Interviewer: The target is the ferrous iron transporter FeoA-like domain-containing protein from Bacillota: MFGRRSRWRRGWGGGRRAARAGGARTVADLAPAEKAAVLGLAPAAPRDLNKLMALGVLPGAPLTLLQRSPSLVVQVGETVLALDEKIARTILVGPSLEG

The starting nanobody is: QVQLQESGGGLVQAGGSLRLSCAASGSNLNILMYGWYRQAPGKEREFVAGIINDTITDYADSVKGRFTISRDNAKNTVYLQMNSLKPEDTAVYYCAVRQGLRGRIALRDEEDYDYWGQGTQVTVSS

Predicted starting complex, target first:
């Protein structure tokens, strides 16, 4: 019976939904010079996904944001590529790989 | 529609230098990136150097340290400074441009360039 008066609203305080709803970062969230591992690709047009994978944008690949403005430019392995914001938000990344 | 005109090619002794220019003209010249490619007789066209935005550059391993790409946005012109030239640098040199940013654009991918120049011959004698 304890704590029910402050908790009888469902859906609050459980943290698990927060991680699912907004915990993942994308390339669009990186700071300049930040390096992170690619975690995966969110759903997108098949041509875009196939091109990204062919360029080495794959789970585990290290990715560095070289510039944010005027265009997002990243490096993955030896590949330098510019991304529009829609594509940048499809590339999921992990925590910063600084050291 | 964009037209590209390369200039600055010619005959030079090994160890010499040349500076190539490529001027873009036409409408809607918001250029995302420039590339330089070359094709020697009997070989496939290969990437030489590229520049995205103002400062992000990449070079083929065979030219690193000898070639420098730069751009002048006021003139819509890209340059390739070629130093310490070798006979192996003999080729027709092409400039290429990509306008605008749609999707994912790779600096070394020929298919990501919209327009190509006619080429300028560079010949390096021993």
């Amino acid at each position: 019976m304890f704590g029910r008066r402050s908790r009888w609203r469902r859906g609050w305080g459980g943290g698990r939904r927060a991680a699912r709803a907004g915990g993942a970062r994308t390339v669009a969230d990186l700071a300049p010079a930040e390096k992170a591992a690619v975690l995966g690709l969110a759903p997108a047009a098949p041509r875009d996904l196939n091109k990204l994978m062919a360029l080495g944008v794959l789970p585990g690949a290290p990715l560095t944001l070289l510039q944010r403005s005027p265009s997002l430019v990243v490096q993955v392995g030896e590949t330098v590529l510019a991304l529009d914001e829609k594509i940048a938000r499809t590339i999921l990344v992990g925590p910063s790989l600084e050291g | 529609q964009v037209q590209l005109q390369e200039s600055g090619g010619g005959l030079v002794q090994a160890g010499g230098s040349l500076r190539l220019s490529c001027a873009a003209s036409g409408s809607n010249l918001n250029i995302l990136m420039y590339g330089w490619y070359r094709q020697a007789p009997g070989k496939e066209r290969e990437f030489v150097a590229g520049i995205i935005n103002d400062t992000i550059t990449d070079y083929a391993d065979s030219v690193k340290g000898r070639f420098t790409i730069s751009r002048d946005n006021a003139k819509n012109t890209v340059y390739l400074q070629m130093n310490s030239l070798k006979p192996e640098d003999t080729a027709v040199y092409y400039c290429a441009v990509r306008q605008g940013l749609r999707g994912r654009i790779a600096l070394r991918d020929e298919e990501d360039y919209d327009y190509w120049g006619q080429g300028t011959q560079v010949t390096v004698s021993s």

Designer: All structures and outcomes here are computed predictions about the interface, not measurements.

Interviewer: Numbering each chain sequentially, what does the nanobody mutation Leu101Phe do?

Designer: Leu101, in CDR3, rests against the target's Ala82, Leu83 and Asp84. With phenylalanine, the modelled interaction gets much weaker. The ring keeps those contacts and adds the target's Ser71, so lost contacts don't explain it; its shape may fit poorly.

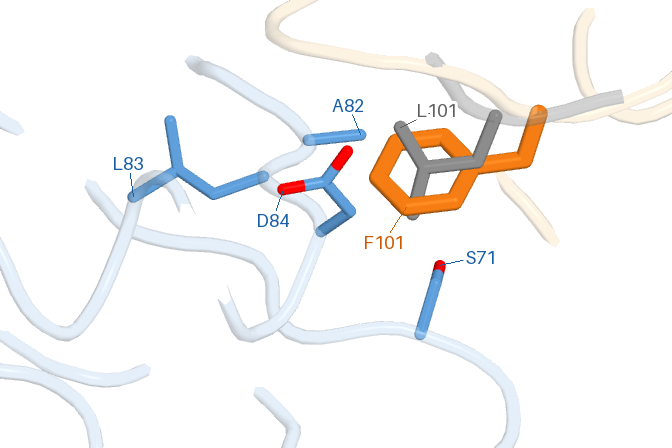
Leu101Phe, with the old side chain gray, the new one orange, and target residues Ser71, Ala82, Leu83 and Asp84 blue. Each close-up shows one of several predicted models, with close polar atoms joined by dashes; only those that persist from model to model count as bonds in the text.

Interviewer: What about Asp54Pro together with Asp109Glu?

Designer: Asp54, in CDR2, has no steady partner, while Asp109, in CDR3, forms a salt bridge with the target's Lys51. This design is predicted to bind more tightly and becomes the running best. Pro54 meets the target's Pro70, and the longer Glu109 keeps the bridge while reaching the target's Leu55. Either added contact could help.

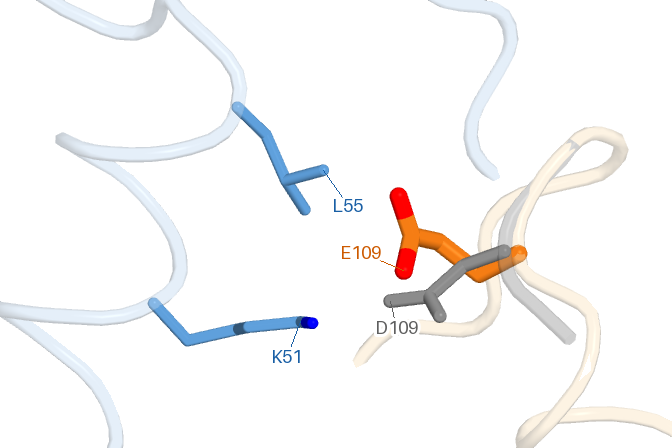
Asp109Glu beside the target's Lys51 and Leu55.

Interviewer: From there, what does Pro54Val do?

Designer: It replaces the ring lying against the target's Pro70, and predicted binding is far weaker. Valine finds no lasting contact, and the binder's Asn53 loses its backbone hydrogen bond to the target's Gln67. Proline's rigidity may hold this turn in place.

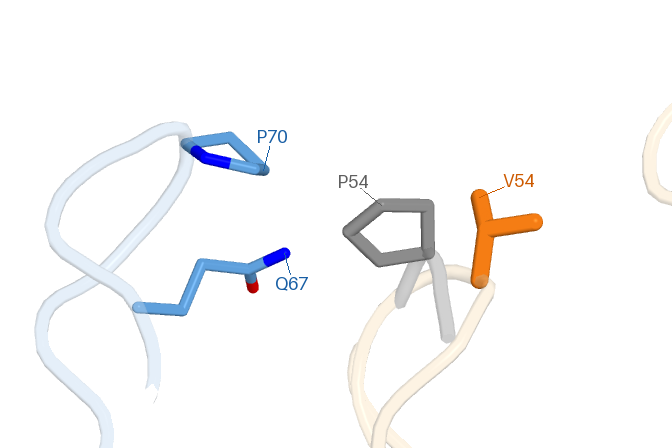
Pro54Val near the target's Gln67 and Pro70.

Interviewer: And Leu101Phe, now on the running best?

Designer: Leucine still covers the target's Ala82, Leu83 and Asp84. The design is predicted to bind much more weakly. No reliable pose emerges, so crowding by the ring is only a guess.

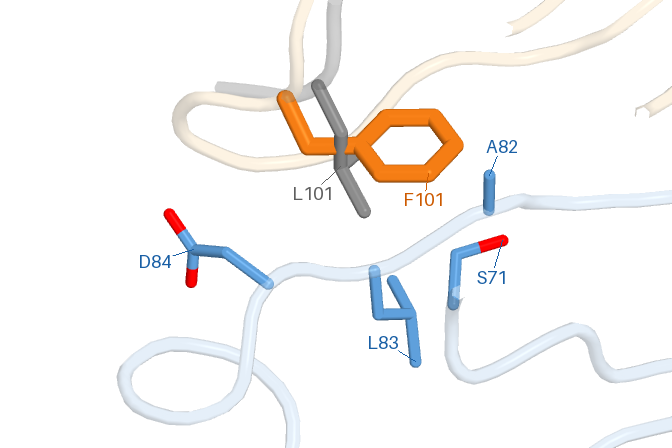
Leu101Phe with the target's Ser71, Ala82, Leu83 and Asp84.

Interviewer: How does Ala106Gly fare?

Designer: Ala106, in CDR3, touches Leu55 on a target helix. The modelled interaction becomes far weaker, and the binder's placement is uncertain. Glycine removes a methyl group and frees the backbone, either of which could hurt.

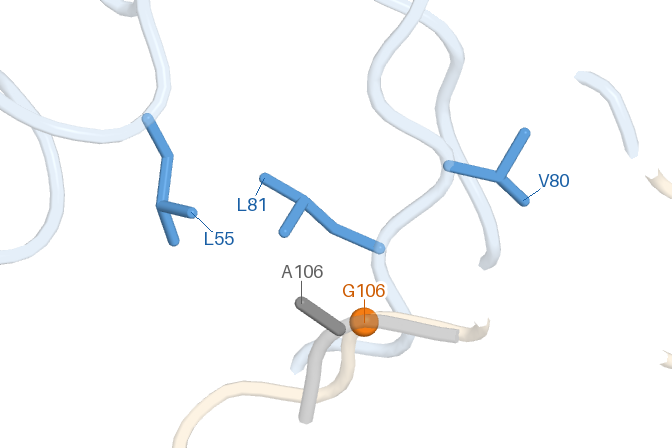
Ala106Gly laid onto the earlier pose, with the target's Leu55, Val80 and Leu81.

Interviewer: Suppose Leu101Phe comes with Glu110Ala?

Designer: Leu101 has the same three partners, and Glu110, also in CDR3, has no consistent one. Predicted binding weakens sharply. Phe101 touches the target's Ser71 and Asp84 but leaves Ala82 and Leu83, Ala110 stays unengaged, and the salt bridge to the target's Lys51 shifts from the binder's Glu109 to Asp112. Phenylalanine is the likely cause, given its effect alone.

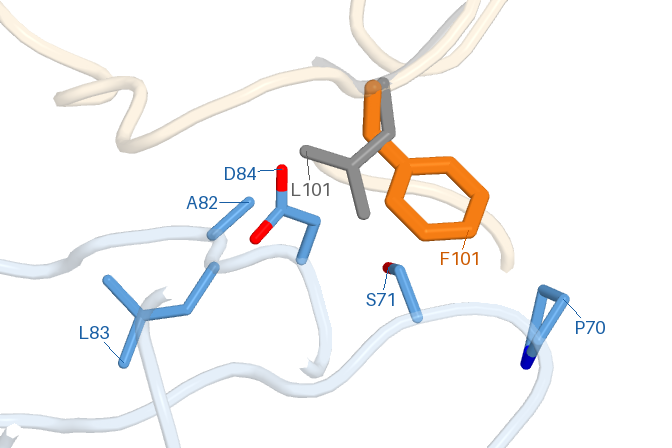
Leu101Phe among the target's Pro70, Ser71, Ala82, Leu83 and Asp84.

Interviewer: What happens with Ile52Asp?

Designer: Ile52, in CDR2, sits against Val73 on a target strand. The modelled interaction gets much weaker, with no dependable pose. Burying a charge against this nonpolar patch is probably costly.

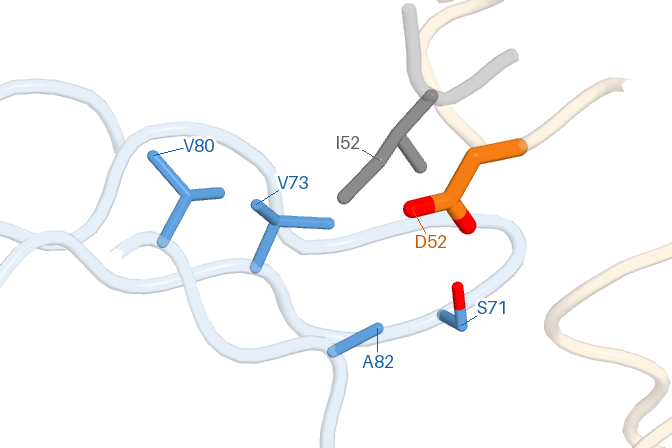
Ile52Asp with the target's Ser71, Val73, Val80 and Ala82.

Interviewer: And Arg102Ser?

Designer: Arg102, in CDR3, only grazes the target's Asp84. The design is predicted to bind more tightly, so serine is carried forward. It too only grazes Asp84, and the contacts don't explain the gain.

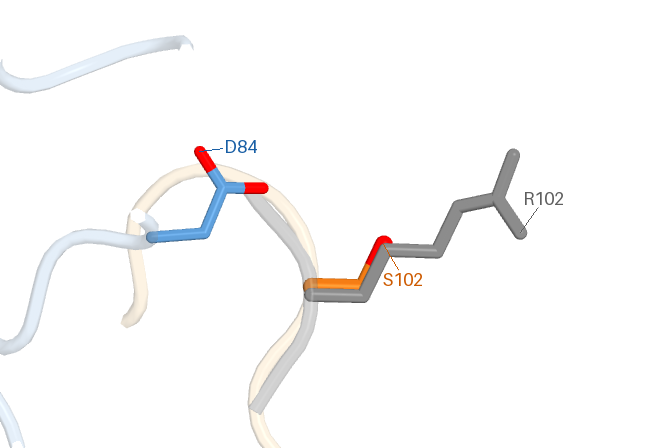
Arg102Ser near the target's Asp84.

Interviewer: What does Ile56Thr do?

Designer: Ile56, in CDR2, lies across the target's Leu66, Gln67 and Val73. Threonine makes the modelled interaction far weaker and leaves the pose unresolved. Being smaller and more polar, it presumably covers these strand residues poorly.

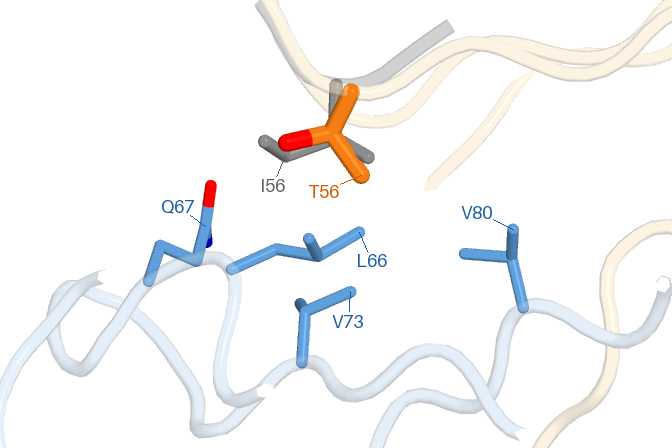
Ile56Thr with the target's Leu66, Gln67, Val73 and Val80.

Interviewer: How about Pro54Thr?

Designer: Pro54 leans on the target's Pro70. With threonine, the nanobody is predicted to bind more weakly. That contact disappears, and the binder's Ile56 leaves the target's Val73. The binder's Asn53 trades its backbone hydrogen bond to the target's Gln67 for other contacts with Gln67, Pro70 and Ser71. As with valine, the turn seems to miss proline's constraint.

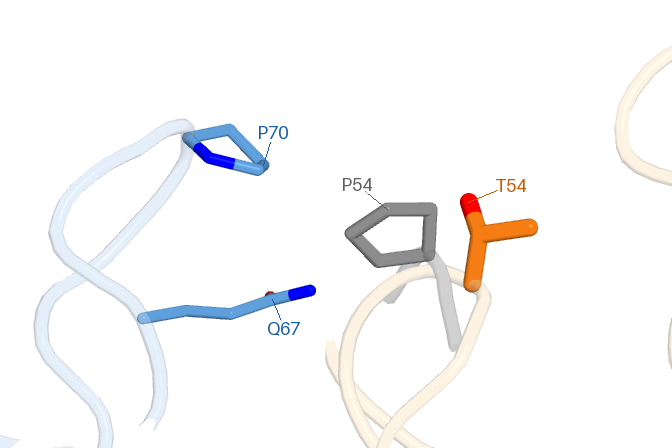
Pro54Thr near the target's Gln67 and Pro70.

Interviewer: What if Ile52Phe and Pro54Lys come together?

Designer: The old residues touch the target's Val73 and Pro70, respectively. The modelled interaction gets much weaker, without a trustworthy pose. Losing proline is a plausible cause, given valine and threonine there, but this design cannot separate the two mutations.

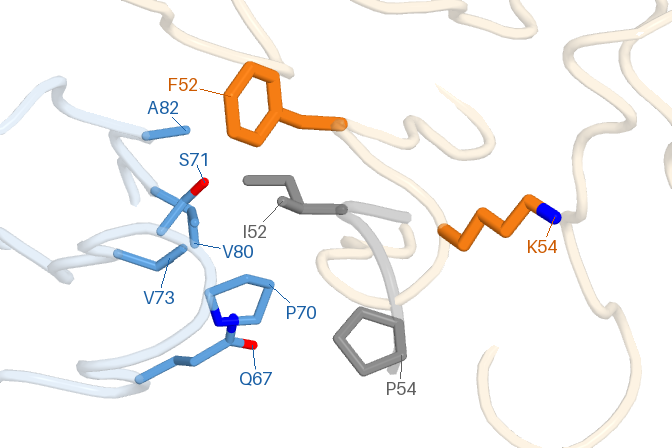
Ile52Phe and Pro54Lys with the target's Gln67, Pro70, Ser71, Val73, Val80 and Ala82.

Interviewer: What happens with Arg104Ile?

Designer: Arg104, in CDR3, forms a salt bridge with the target's Asp48 and lies against its Lys51 and Leu52. This design is predicted to bind far more tightly and becomes the running best. Isoleucine touches all three, adds the target's Leu83 and Ile87, and makes a backbone hydrogen bond to Lys51. Filling this largely hydrophobic pocket apparently outweighs losing both arginine's salt bridge and one between the binder's Glu111 and the target's Lys51.

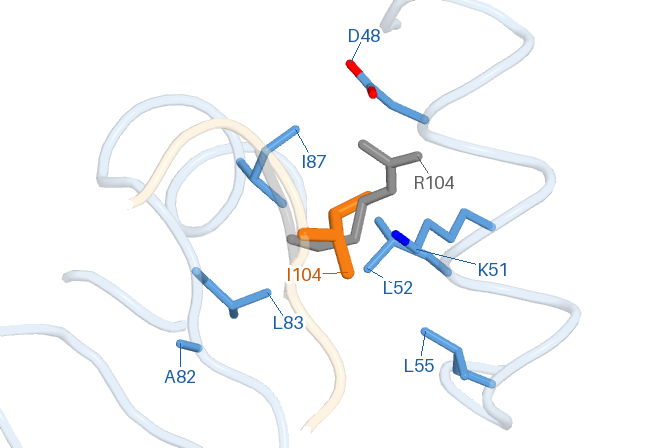
Arg104Ile among the target's Asp48, Lys51, Leu52, Leu55, Ala82, Leu83 and Ile87.

Interviewer: And Ile52Phe alone, on that design?

Designer: Ile52 still contacts the target's Val73. Predicted binding is about the same, so isoleucine stays. The ring additionally reaches the target's Val80, Leu81 and Ala82, suggesting room for a larger nonpolar group but no reward for it. That points toward Pro54Lys in the earlier pair, although the background differs.

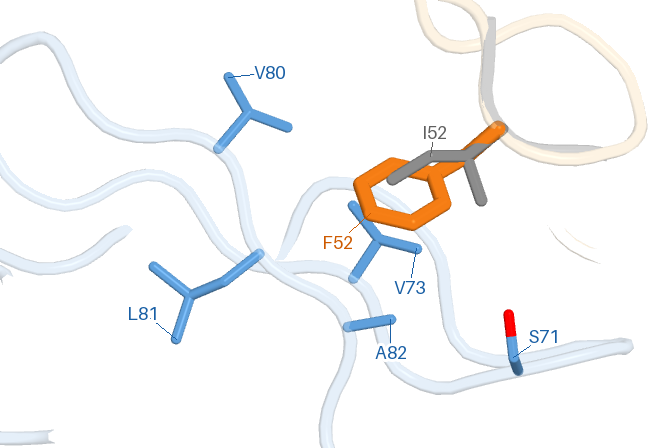
Ile52Phe beside the target's Ser71, Val73, Val80, Leu81 and Ala82.

Interviewer: What about Leu107Val?

Designer: Leu107, in CDR3, rests on the target's Val80, and their backbones share a hydrogen bond. The modelled interaction is essentially unchanged, and leucine is kept. Valine preserves both contacts, so the extra carbon seems to matter little.

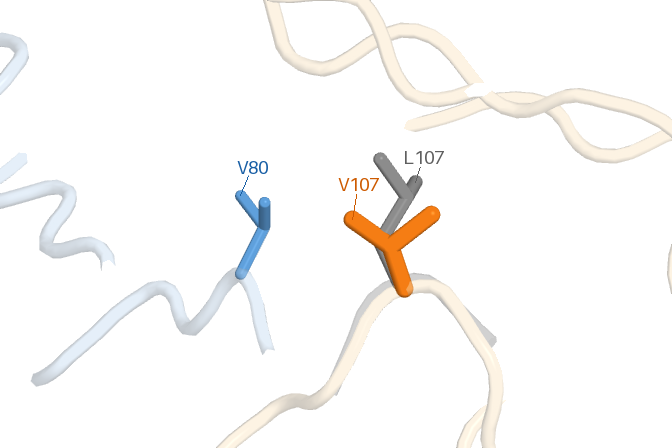
Leu107Val beside the target's Val80.

Interviewer: How does Ile105Asp fare?

Designer: Ile105, in CDR3, pairs backbone to backbone with the target's Ala82. The design is predicted to bind much more weakly. The nanobody adopts a different pose, where Asp105 has no stable contact. Aspartate is a poor strand former and may undo the pairing, so a side chain can matter even where the backbone makes the bond.

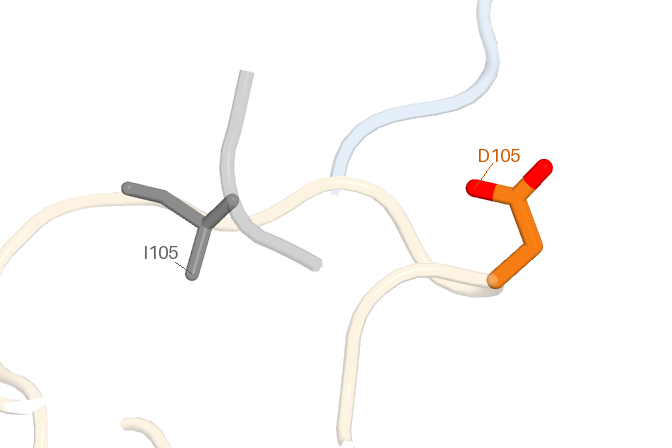
Ile105Asp, with the old binder laid onto the new pose and no target residue close enough to draw.

Interviewer: What do Ile52Val and Gly103Ser do together?

Designer: Ile52 touches the target's Val73, while the backbone of Gly103, in CDR3, hydrogen-bonds to both backbone and side chain of the target's Asp84. The modelled interaction gets weaker. Val52 scarcely reaches Val73, and Ser103 keeps only the backbone pairing while touching the target's Ile87. The binder's Pro54 and Asp58 also leave the target's Pro70 and Val80. Reduced packing or the lost hydrogen bond could be responsible; neither mutation is isolated.

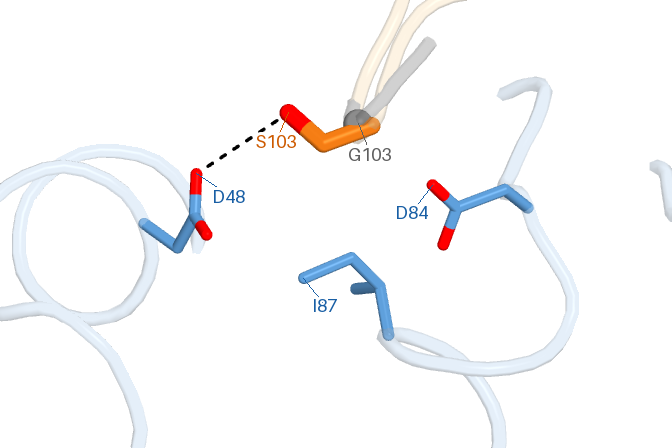
Gly103Ser with the target's Asp48, Asp84 and Ile87.

Interviewer: And Ile104Val?

Designer: Ile104 nestles among the target's Asp48, Lys51, Leu52, Leu83 and Ile87. Predicted binding holds about level, so isoleucine remains. Valine keeps the backbone hydrogen bond and most of the packing, exchanging the target's Asp48 for Leu81. Either branched hydrophobic residue appears to suit the pocket.

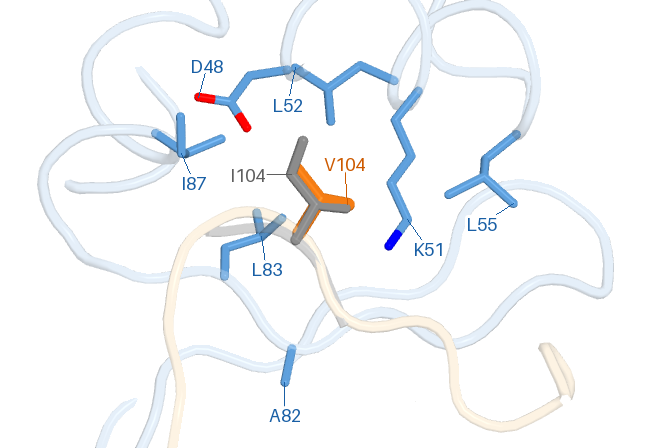
Ile104Val among the target's Asp48, Lys51, Leu52, Leu55, Ala82, Leu83 and Ile87.

Interviewer: Which design is best overall?

Designer: The one carrying Asp54Pro, Arg102Ser, Arg104Ile and Asp109Glu, which is predicted to bind far more tightly than the start, with a confidently modelled interface: QVQLQESGGGLVQAGGSLRLSCAASGSNLNILMYGWYRQAPGKEREFVAGIINPTITDYADSVKGRFTISRDNAKNTVYLQMNSLKPEDTAVYYCAVRQGLSGIIALREEEDYDYWGQGTQVTVSS

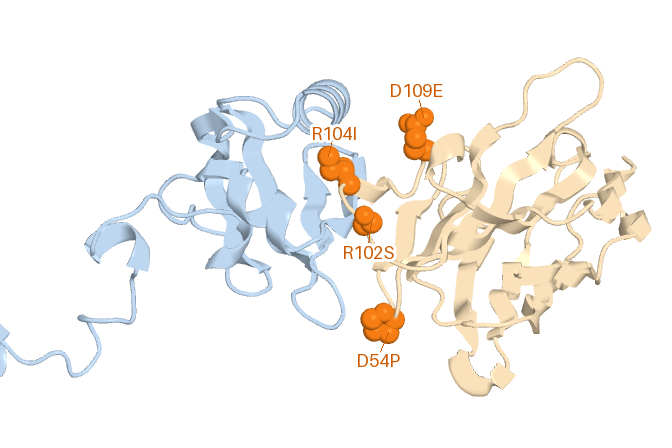
The final complex, with the target pale blue, the binder pale orange, and side chains that differ from the start as orange spheres.

Interviewer: What does this target want from a binder?

Designer: The predictions favor a CDR3 whose backbone at positions 103, 105 and 107 pairs with the target's Asp84, Ala82 and Val80. Along that loop they favor leucine at 101, serine over arginine at 102, isoleucine at 105, and alanine at 106 against the target's Leu55. Position 104 does best with isoleucine or valine in the hydrophobic pocket, and 107 takes leucine or valine. The best design also retains Gly103 and a salt bridge from its Asp112 to the target's Lys51, though neither is tested alone.

In CDR2 they favor nonpolar packing: isoleucine or phenylalanine at 52 on the target's Val73, proline at 54 against its Pro70, and isoleucine at 56 across its Leu66, Gln67 and Val73.

They disfavor aspartate at binder positions 52 and 105, phenylalanine at 101, glycine at 106, threonine at 56, and every replacement tried for Pro54.